The target is the bacterial ATP-dependent Clp protease adapter protein ClpS.

Target sequence: MAERETLKTEPPRLYQVVMLNDDYTPMEFVIMVLQEYFKHDLEAATLIMLKIHHEGRGVCGVFTKDLAATKVELVLAAARRAGHPLQCIMEAA

Starting antibody Fv, numbered sequentially along each chain: VH: EVQLVQSGAEVKKPGASVKVSCKASGYTFIFAEIHWVRQAPGQGLEWIGGIVEDYGYPFYRRKFQGRVTMTADTSTSTVYMELSSLRSEDTAVYYCARTDENTLYLIAYWGQGTLVTVSS VL: DVQVTQSPSSLSASVGDRVTITCRSSQSLLKYNRKKHVSWYLHKPGKAPQLLIYENSNRASGVPDRFSGSGSGTDFTLTISSLQPEDFATYYCQQRRNGKYTFGQGTKVEIK

Backbone model:
């Protein structure tokens, strides 16, 4: 006599990756990051960049915790290599 | 040559709305912005907000959020600013102004101004 | 929003005088070059504002050499080395942060 236990699963908690405006990072760099690391097309990346620039912040994408953290690290590393002060954070979605 | 032509003077009663137009001529560029700045009698220049013309993307000074709406009609190269719930202190000359292509975010070209008078 | 204060609010001067106008922001210069976001305008009644100085120290096209801008951190100045009759006007500094613009309250330069 064997009984199968089924555990309830909860959906993974999602995090949003957010870029912050600094008034110095070039628009083209922000667009490139959004296209390359977040797979936005040119039009979507441009609108997110405009939101960052004029509203102070913009959501780049929503991911599971580990993937969001990886995206933040990639963005910060790319900005540092290019000599830009771009800030990027993650927040619970 | 970049030129900005605004609609004519307006007289309004308190509580009404006003819509001022700004038609741009000359060349434009993808991230061009039209900004709105006003000057009340005896007062300084006050920035109200702006709009990224080709994207219709508005941004406002916090003081005016909820009362101002900016829109763009790219087919006519015209931007509009509408200010609602007018008060006597909204009496001012309203200027539109456009950013420069070569100097990022520099407000370089100005319209002639539109007098809006709010009186009971 | 950045707060911007000009000093003095008004002044009286004669043709040929040296005039200095100060612009102070409520926020200190950050690690990066804030000078890119400082501009100066001249405004006369019945006319549109006129750009004089951009990026703190660059004269706009057609602006005479007597106008110069300088400063850093929170303190910026406009200098008119030898005031001319056409220079009697109100002068504004303007700063930008997060795509939003703030004008100082203005400095009226009047003939003595």
């Amino acid at each position: 006599m064997a009984e199968r236990e089924t555990l309830k699963t909860e959906p993974p908690r999602l995090y949003q990756v957010v870029m912050l405006n600094d008034d110095y990072t070039p628009m083209e760099f922000v667009i490139m990051v959004l296209q390359e690391y977040f797979k936005h097309d040119l039009e979507a990346a441009t609108l997110i960049m405009l939101k960052i620039h004029h509203e102070g912040r913009g959501v780049c994408g929503v991911f599971t915790k580990d993937l969001a953290a990886t995206k933040v690290e990639l963005v910060l590393a790319a900005a540092r290599r290019a000599g830009h002060p771009l800030q990027c954070i993650m927040e619970a979605a | 040559e970049v030129q900005l032509v605004q609609s004519g003077a307006e007289v309004k009663k308190p509580g009404a709305s006003v819509k001022v137009s700004c038609k741009a001529s000359g060349y434009t560029f993808i991230f061009a912005e039209i900004h709105w700045v006003r000057q009340a009698p005896g007062q300084g220049l006050e920035w109200i907000g702006g709009i990224v013309e080709d994207y219709g993307y508005p941004f406002y000074r916090r003081k005016f959020q909820g009362r101002v709406t900016m829109t763009a009609d790219t087919s006519t190269s015209t931007v509009y600013m509408e200010l609602s719930s007018l008060r006597s202190e909204d009496t001012a000359v309203y200027y539109c102004a456009r950013t420069d292509e070569n100097t990022l975010y520099l407000i370089a070209y100005w319209g002639q101004g539109t007098l809006v008078t709010v009186s009971s | 929003d950045v707060q911007v204060t000009q000093s003095p609010s008004s002044l009286s001067a004669s043709v040929g005088d040296r005039v200095t106008i100060t612009c102070r922001s409520s926020q200190s210069l950050l690690k990066y070059n804030r000078k890119k976001h400082v501009s100066w305008y001249l405004h006369k009644p019945g006319k549109a504002p006129q750009l004089l100085i951009y990026e703190n120290s660059n004269r706009a096209s057609g602006v005479p050499d007597r106008f110069s801008g300088s400063g850093s951190g929170t303190d910026f100045t406009l200098t008119i080395s030898s005031l001319q009759p056409e220079d009697f006007a109100t002068y504004y500094c303007q700063q930008r942060r997060n795509g939003k613009y703030t004008f100082g309250q203005g400095t009226k330069v009047e003939i003595k």

The structures and binding changes described for each variant were computational predictions, not measurements.

## VL N98S and K100H

In CDR-L3, VL Asn98 hydrogen-bonded to target Asn21 and, through its backbone, Asp23, while VL Lys100 grazed target His54. The variant came out behind in the prediction. Serine kept the hydrogen bonds and histidine still grazed His54, so the contacts did not explain the loss.

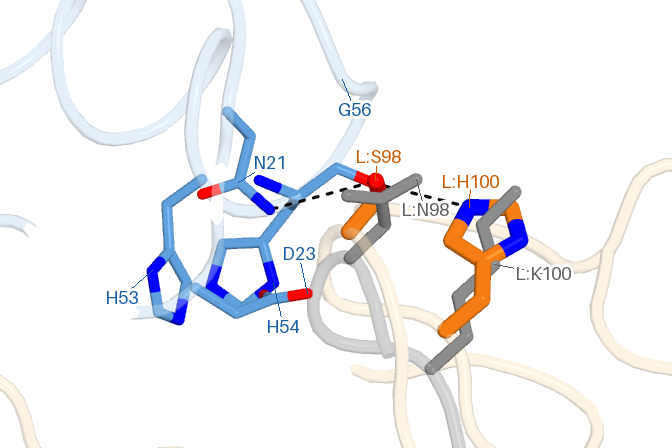
VL N98S and K100H near target Asn21, Asp23 and His54, with old side chains gray, new ones orange and target residues blue. These views use one predicted model apiece and draw its polar contacts as dashes; a bond that most other predictions lack is treated as absent in the text.

## VL Y32N and H37F

In CDR-L1, VL Tyr32 rested against target Tyr24 and Pro85, and VL His37 lay against target Asp23, hydrogen-bonding to its backbone. Predicted binding was essentially unchanged. Asparagine only brushed Pro85, and phenylalanine, whose ring cannot donate that bond, settled against Tyr24. New contacts from VL Arg34 and Lys35 may have offset the losses.

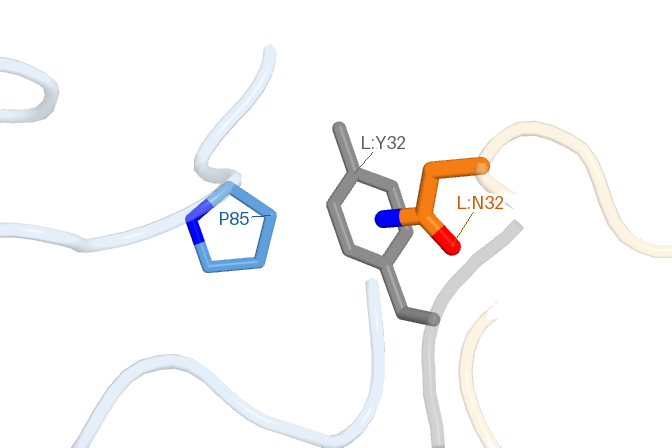
VL Y32N beside target Pro85, with the old binder overlaid on the new pose.

## VH F59H

VH Phe59, in CDR-H2, packed against target His54. Histidine here was strongly disfavored by the calculation, and the antibody could no longer be placed reliably. Because the substitution came alone, it suggests that His54 is better served by a nonpolar ring than by a smaller, polar one.

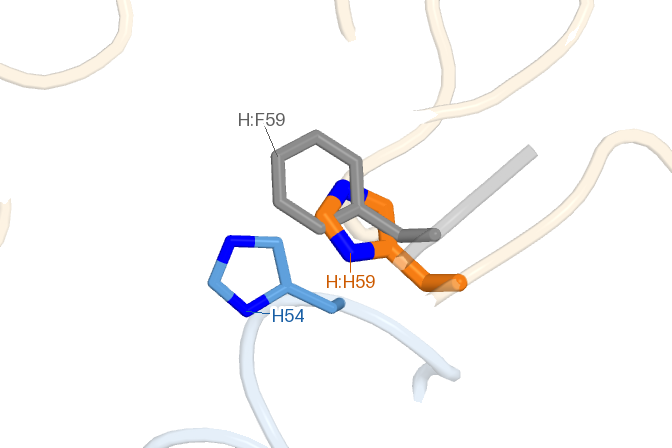
VH F59H beside target His54.

## VH Y57E and VL R96N

VH Tyr57 (CDR-H2) covered target Leu50 and Lys51 and hydrogen-bonded to Glu55. VL Arg96 (CDR-L3) formed a salt bridge with target Asp23 and a hydrogen bond with His53. Together, the substitutions were predicted to weaken binding. No dependable pose emerged. Glutamate may have repelled Glu55, and asparagine cannot form a salt bridge, but neither effect was isolated.

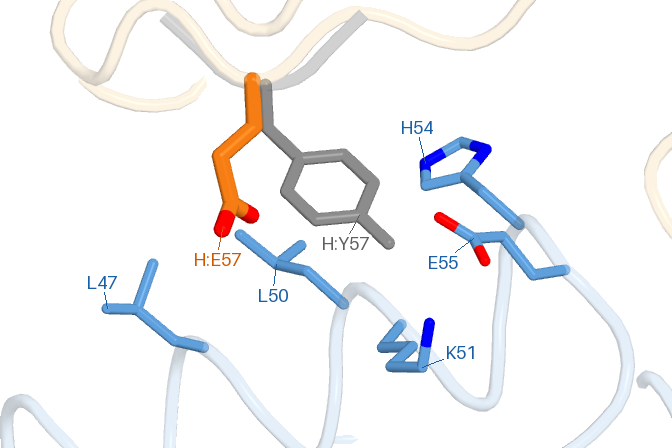
VH Y57E overlaid on the earlier pose, near target Leu50, Lys51 and Glu55.

## VL Y32R and N33R

VL Tyr32 lay on target Tyr24 and Pro85, and the backbone of VL Asn33 hydrogen-bonded to Tyr24. With arginine at both positions, the variant came out level in the prediction. VL Arg32 found no lasting partner and Arg33 only skimmed the target, but new packing between VL His37 and target Tyr24 perhaps compensated.

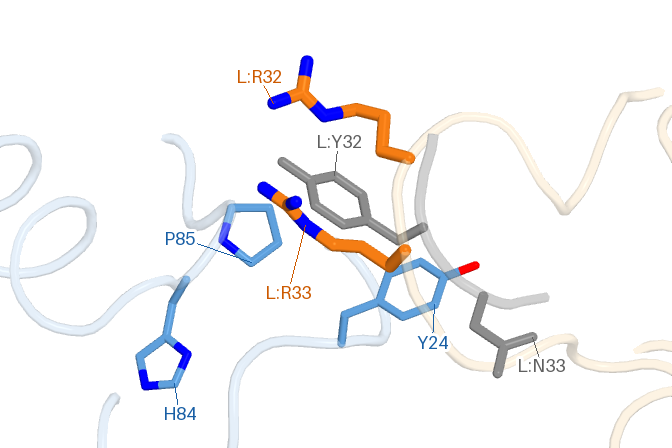
VL Y32R and N33R near target Tyr24, His84 and Pro85.

## VL Y32G and N98H

This variant removed the VL Tyr32 ring from target Tyr24 and Pro85 and replaced VL Asn98, the partner of target Asn21 and Asp23. The pair was computed to be neutral. Glycine made no stable contact, while histidine preserved the hydrogen bonds and also leaned on Asn21. The tyrosine ring appeared dispensable, possibly because VL His37 again met target Tyr24.

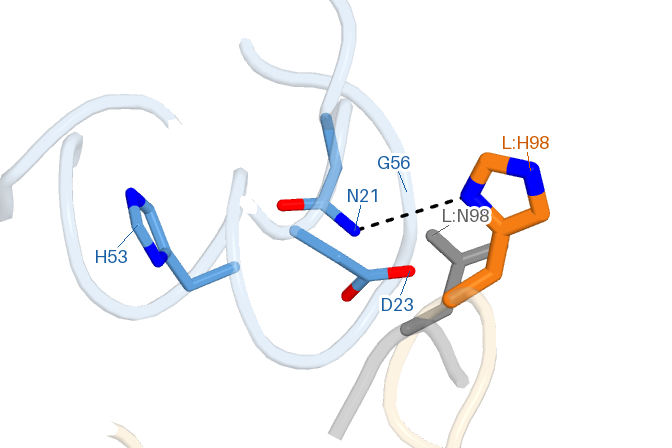
VL N98H among target Asn21, Asp23, His53 and Gly56.

## VH F31M and Y55F

VH Phe31 (CDR-H1) sat against target Met27, Thr46 and Met49, and VH Tyr55 (CDR-H2) against target Thr46, Leu47 and Leu50. Expected affinity stayed about the same. Methionine reached Met27 and Leu50, and phenylalanine kept the tyrosine's contacts, suggesting that this helical surface accepts different bulky nonpolar groups. Elsewhere, VL Arg96 lost its bonds to target Asp23 and His53, while VL Asn98 and Gly99 gained contacts.

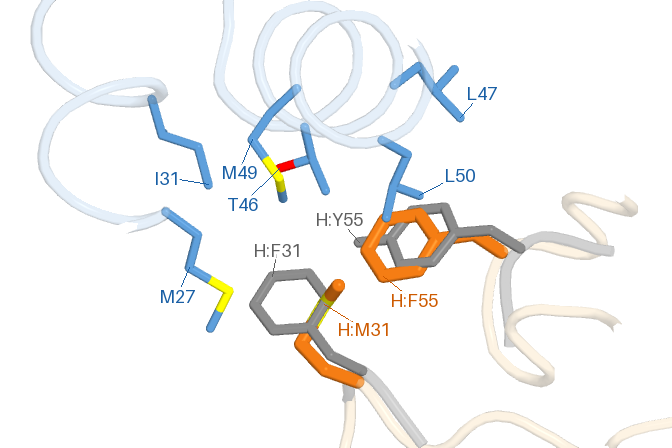
VH F31M and Y55F against target Met27, Thr46, Leu47, Met49 and Leu50.

## VH I30R and Y105K

VH Ile30 (CDR-H1) had no regular target contact, whereas VH Tyr105 (CDR-H3) packed against target Met27 and His53 and hydrogen-bonded to the latter. The substitutions were predicted to strengthen binding, and both entered the parent sequence, the basis for subsequent variants.

VH Arg30 formed a salt bridge with target Glu28. VH Lys105 lost the hydrogen bond but kept the packing, presumably through its long hydrocarbon stem. VL Arg34 and Lys35 also gained contacts, while some VH packing was lost. The new charge pair is a plausible cause, although neither substitution was tested alone.

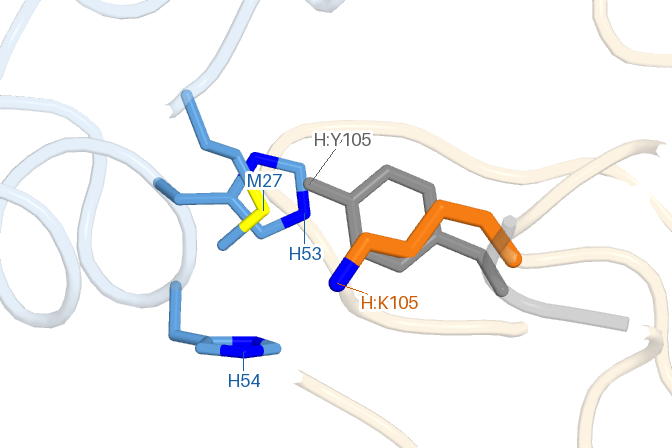
VH Y105K near target Met27, His53 and His54.

## VH V52M and VL K31F

VH Val52 (CDR-H2) touched target Leu50, and VL Lys31 (CDR-L1) just reached target Tyr24. This variant fell far behind in the prediction, leaving no trustworthy pose. The longer methionine may have crowded Leu50, though the new phenylalanine could also have been responsible.

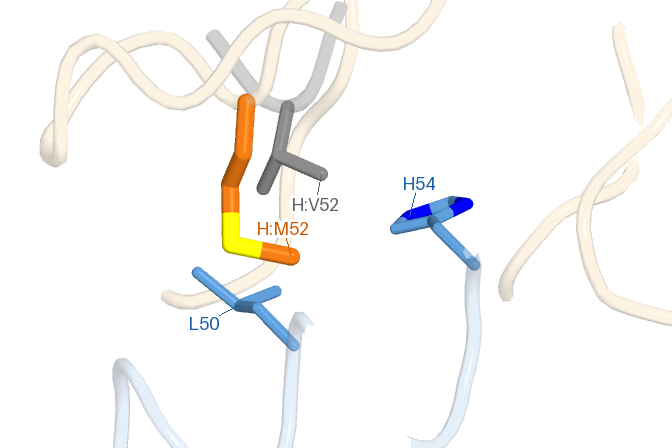
VH V52M beside target Leu50 and His54.

## VL Y32P and G99T

VL Tyr32 now contacted target Asp22, Tyr24 and Pro85, and the backbone of VL Gly99 (CDR-L3) hydrogen-bonded to target His53 and His54. The combination was computed to be unfavorable. Threonine engaged His54 but lost the backbone pairing with His53. Proline made no lasting contact, and VL Arg34, Lys35 and His37 lost hydrogen bonds. Either substitution could have restricted its loop's shape.

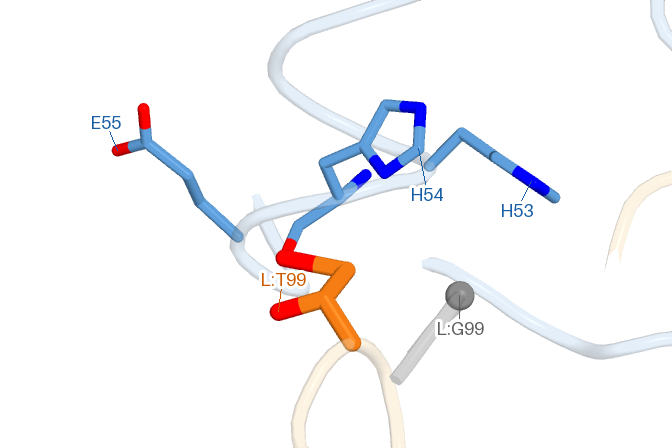
VL G99T near target His53, His54 and Glu55.

## VH L104D

VH Leu104 (CDR-H3) had originally touched target Met27 but had no steady partner in the parent sequence. Aspartate was expected to enhance affinity and was carried forward. It only grazed target Asp23, while VH Phe31 regained contact with target Thr46. Neighboring acids offer no obvious attraction, so the benefit may have been indirect, perhaps through loop positioning.

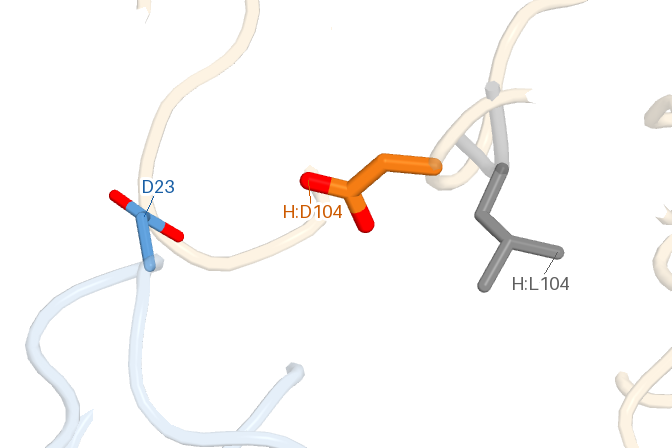
VH L104D near target Asp23.

## VL L30V

VL Leu30, in CDR-L1, leaned against target Asp22. Shortening it to valine made no appreciable difference to predicted binding. The contact disappeared, implying that this pairing of a nonpolar side chain with an acidic residue had contributed little.

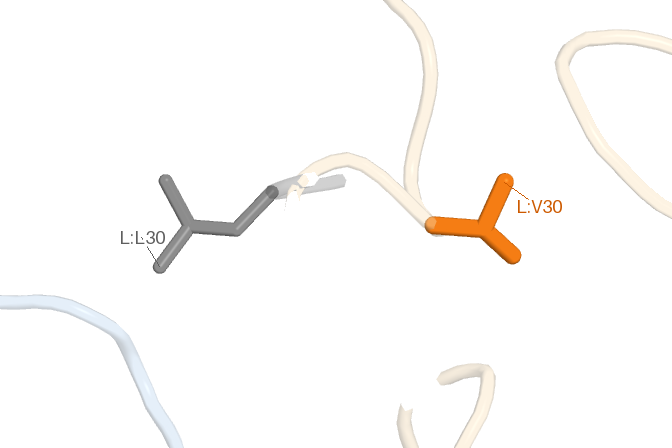
VL L30V, with the old binder overlaid on the new pose.

## VL N33R

VL Asn33 no longer made consistent contact with the target. The calculation was indifferent to arginine here. It found no partner either, so its added charge probably lay too far from the target to matter.

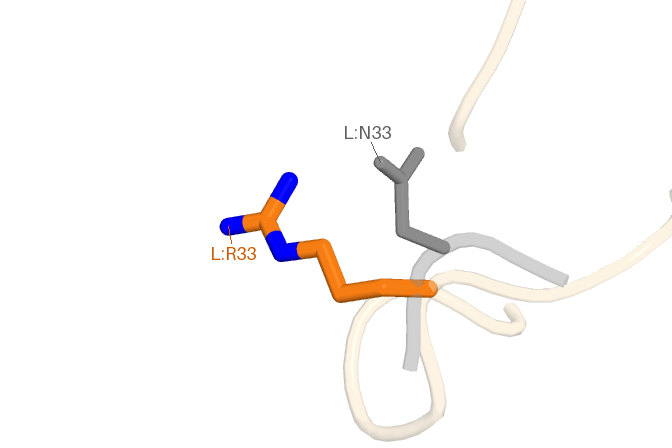
VL N33R, with no target residue close enough to show.

## VL K31E and R96Y

VL Lys31 had no stable contact, while VL Arg96 held its salt bridge to target Asp23. These substitutions were expected to reduce affinity. Tyrosine merely packed against Asp23, glutamate brushed target Tyr24, and the CDR-L1 contacts rearranged. Losing the salt bridge may have contributed, but it had vanished without net cost in the VH F31M and Y55F variant, so tyrosine's bulk or the charge reversal could also have mattered.

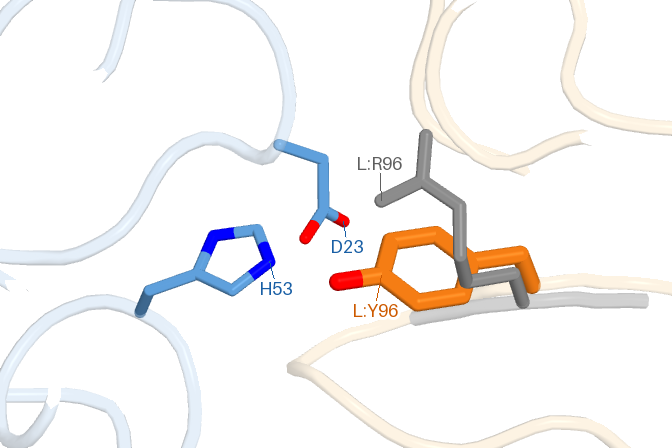
VL R96Y near target Asp23 and His53.

## VL Y32F

In this parent sequence, VL Tyr32 had no persistent target contact. Removing its hydroxyl left computed binding about where it was. Phenylalanine was equally unengaged, consistent with a position contributing little.

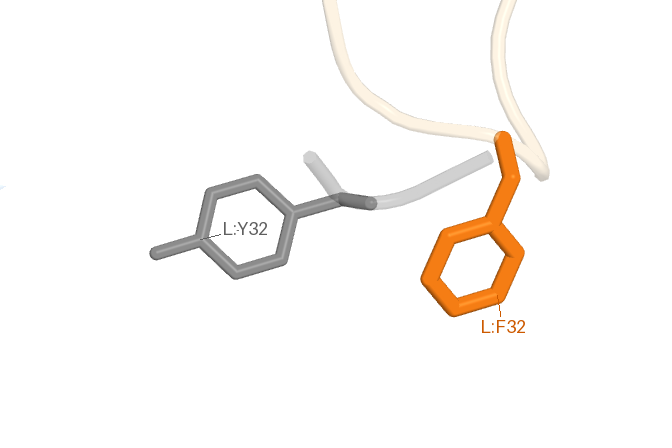
VL Y32F, with the old binder overlaid on the new pose.

## VH E53S

VH Glu53 sat in CDR-H2 without steadily touching the target. Serine was neither favored nor disfavored by the calculation. It gained no contact, suggesting that the negative charge was unnecessary.

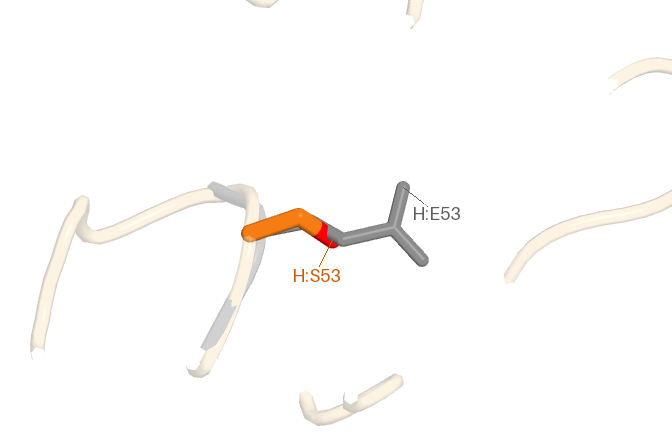
VH E53S, with no target residue close enough to show.

## VH F31V and VL R34L

VH Phe31 nestled among target Met27, Ile31, Thr46 and Met49, and VL Arg34 (CDR-L1) lay along target Tyr24 and Pro85. The calculation disfavored the variant. Both shorter side chains made only glancing contacts, and VL Lys35 and Arg96 lost their bonds to the target. Valine probably lacked the reach of phenylalanine or methionine, though its effect could not be separated from leucine's.

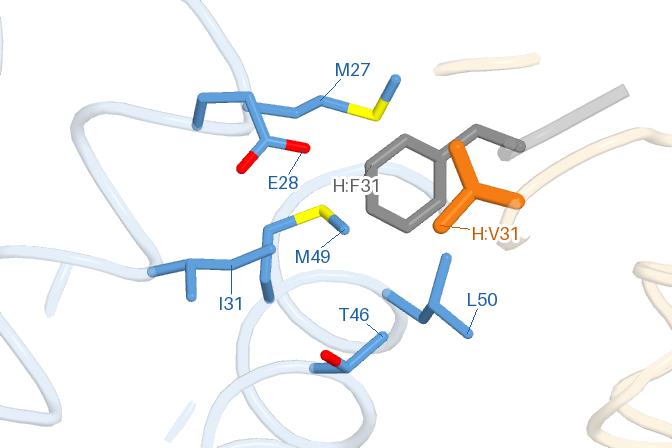
VH F31V near target Met27, Ile31, Thr46 and Met49.

## VL Y32F and H37W

VL Tyr32 remained unengaged, while VL His37 hydrogen-bonded to the backbone of target Asp23 and rested on Tyr24. The variant came out ahead in the prediction, and both substitutions were kept. Phenylalanine made no steady contact, tryptophan preserved histidine's interactions, and VH Lys105 regained packing against target His53.

Since VL Y32F alone had been neutral in the same parent sequence, H37W was the likely source of the gain. Tryptophan offers a broader ring while retaining an NH donor, which the phenylalanine tried earlier at this position lacked.

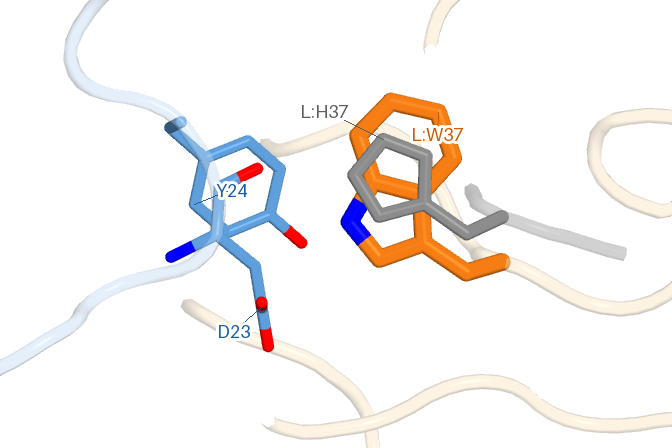
VL H37W beside target Asp23 and Tyr24.

## The resulting design

The best design carried VH I30R, L104D and Y105K with VL Y32F and H37W. It came out far ahead of the starting antibody in the prediction, with a confidently modelled interface.

Final sequence: VH: EVQLVQSGAEVKKPGASVKVSCKASGYTFRFAEIHWVRQAPGQGLEWIGGIVEDYGYPFYRRKFQGRVTMTADTSTSTVYMELSSLRSEDTAVYYCARTDENTDKLIAYWGQGTLVTVSS VL: DVQVTQSPSSLSASVGDRVTITCRSSQSLLKFNRKKWVSWYLHKPGKAPQLLIYENSNRASGVPDRFSGSGSGTDFTLTISSLQPEDFATYYCQQRRNGKYTFGQGTKVEIK

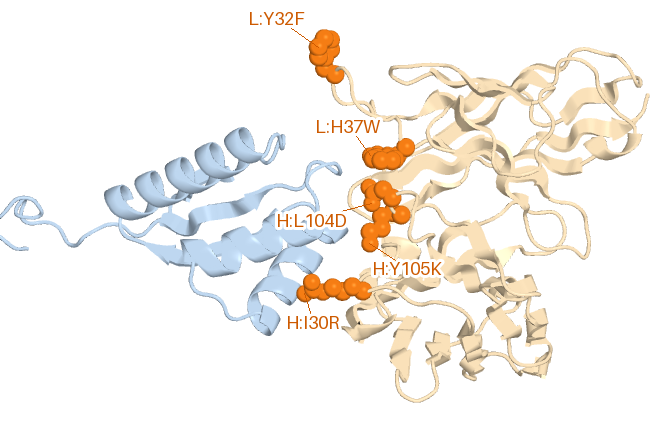
The whole complex, with ClpS pale blue, the antibody pale orange and substituted side chains as orange spheres.

## What ClpS wants from a binder

On the target's helices, the predictions favored nonpolar coverage: a bulky side chain at VH 31 for Met27, Thr46 and Met49, and compact VH Val52 with aromatic rings at VH 55 and 57 around target Leu50. Target His54 was met by VH Phe59 and a hydrogen bond from VH Glu33. VH Arg30, facing target Glu28, was favored jointly with VH Lys105, lying against target Met27 and His53. Aspartate was preferred over leucine at VH 104 for unclear reasons.

At the target loop bearing Asn21, Asp23 and Tyr24, the predictions favored hydrogen bonding combined with packing. That meant a large aromatic donor at VL 37, a long side chain such as VL Arg34, and asparagine or histidine at VL 98. Nearby, VL Gly99 paired its backbone with that of target His53. Both variants replacing VL Arg96 fell behind, although its salt bridge was not among the final contacts.

The clearest substitution to avoid was histidine at VH 59. Lengthening VH Val52, shrinking VH Phe31 to valine, placing an acid at VH 57, and putting proline at VL 32 or threonine at VL 99 were also disfavored by the calculation, though each was tested only alongside another substitution.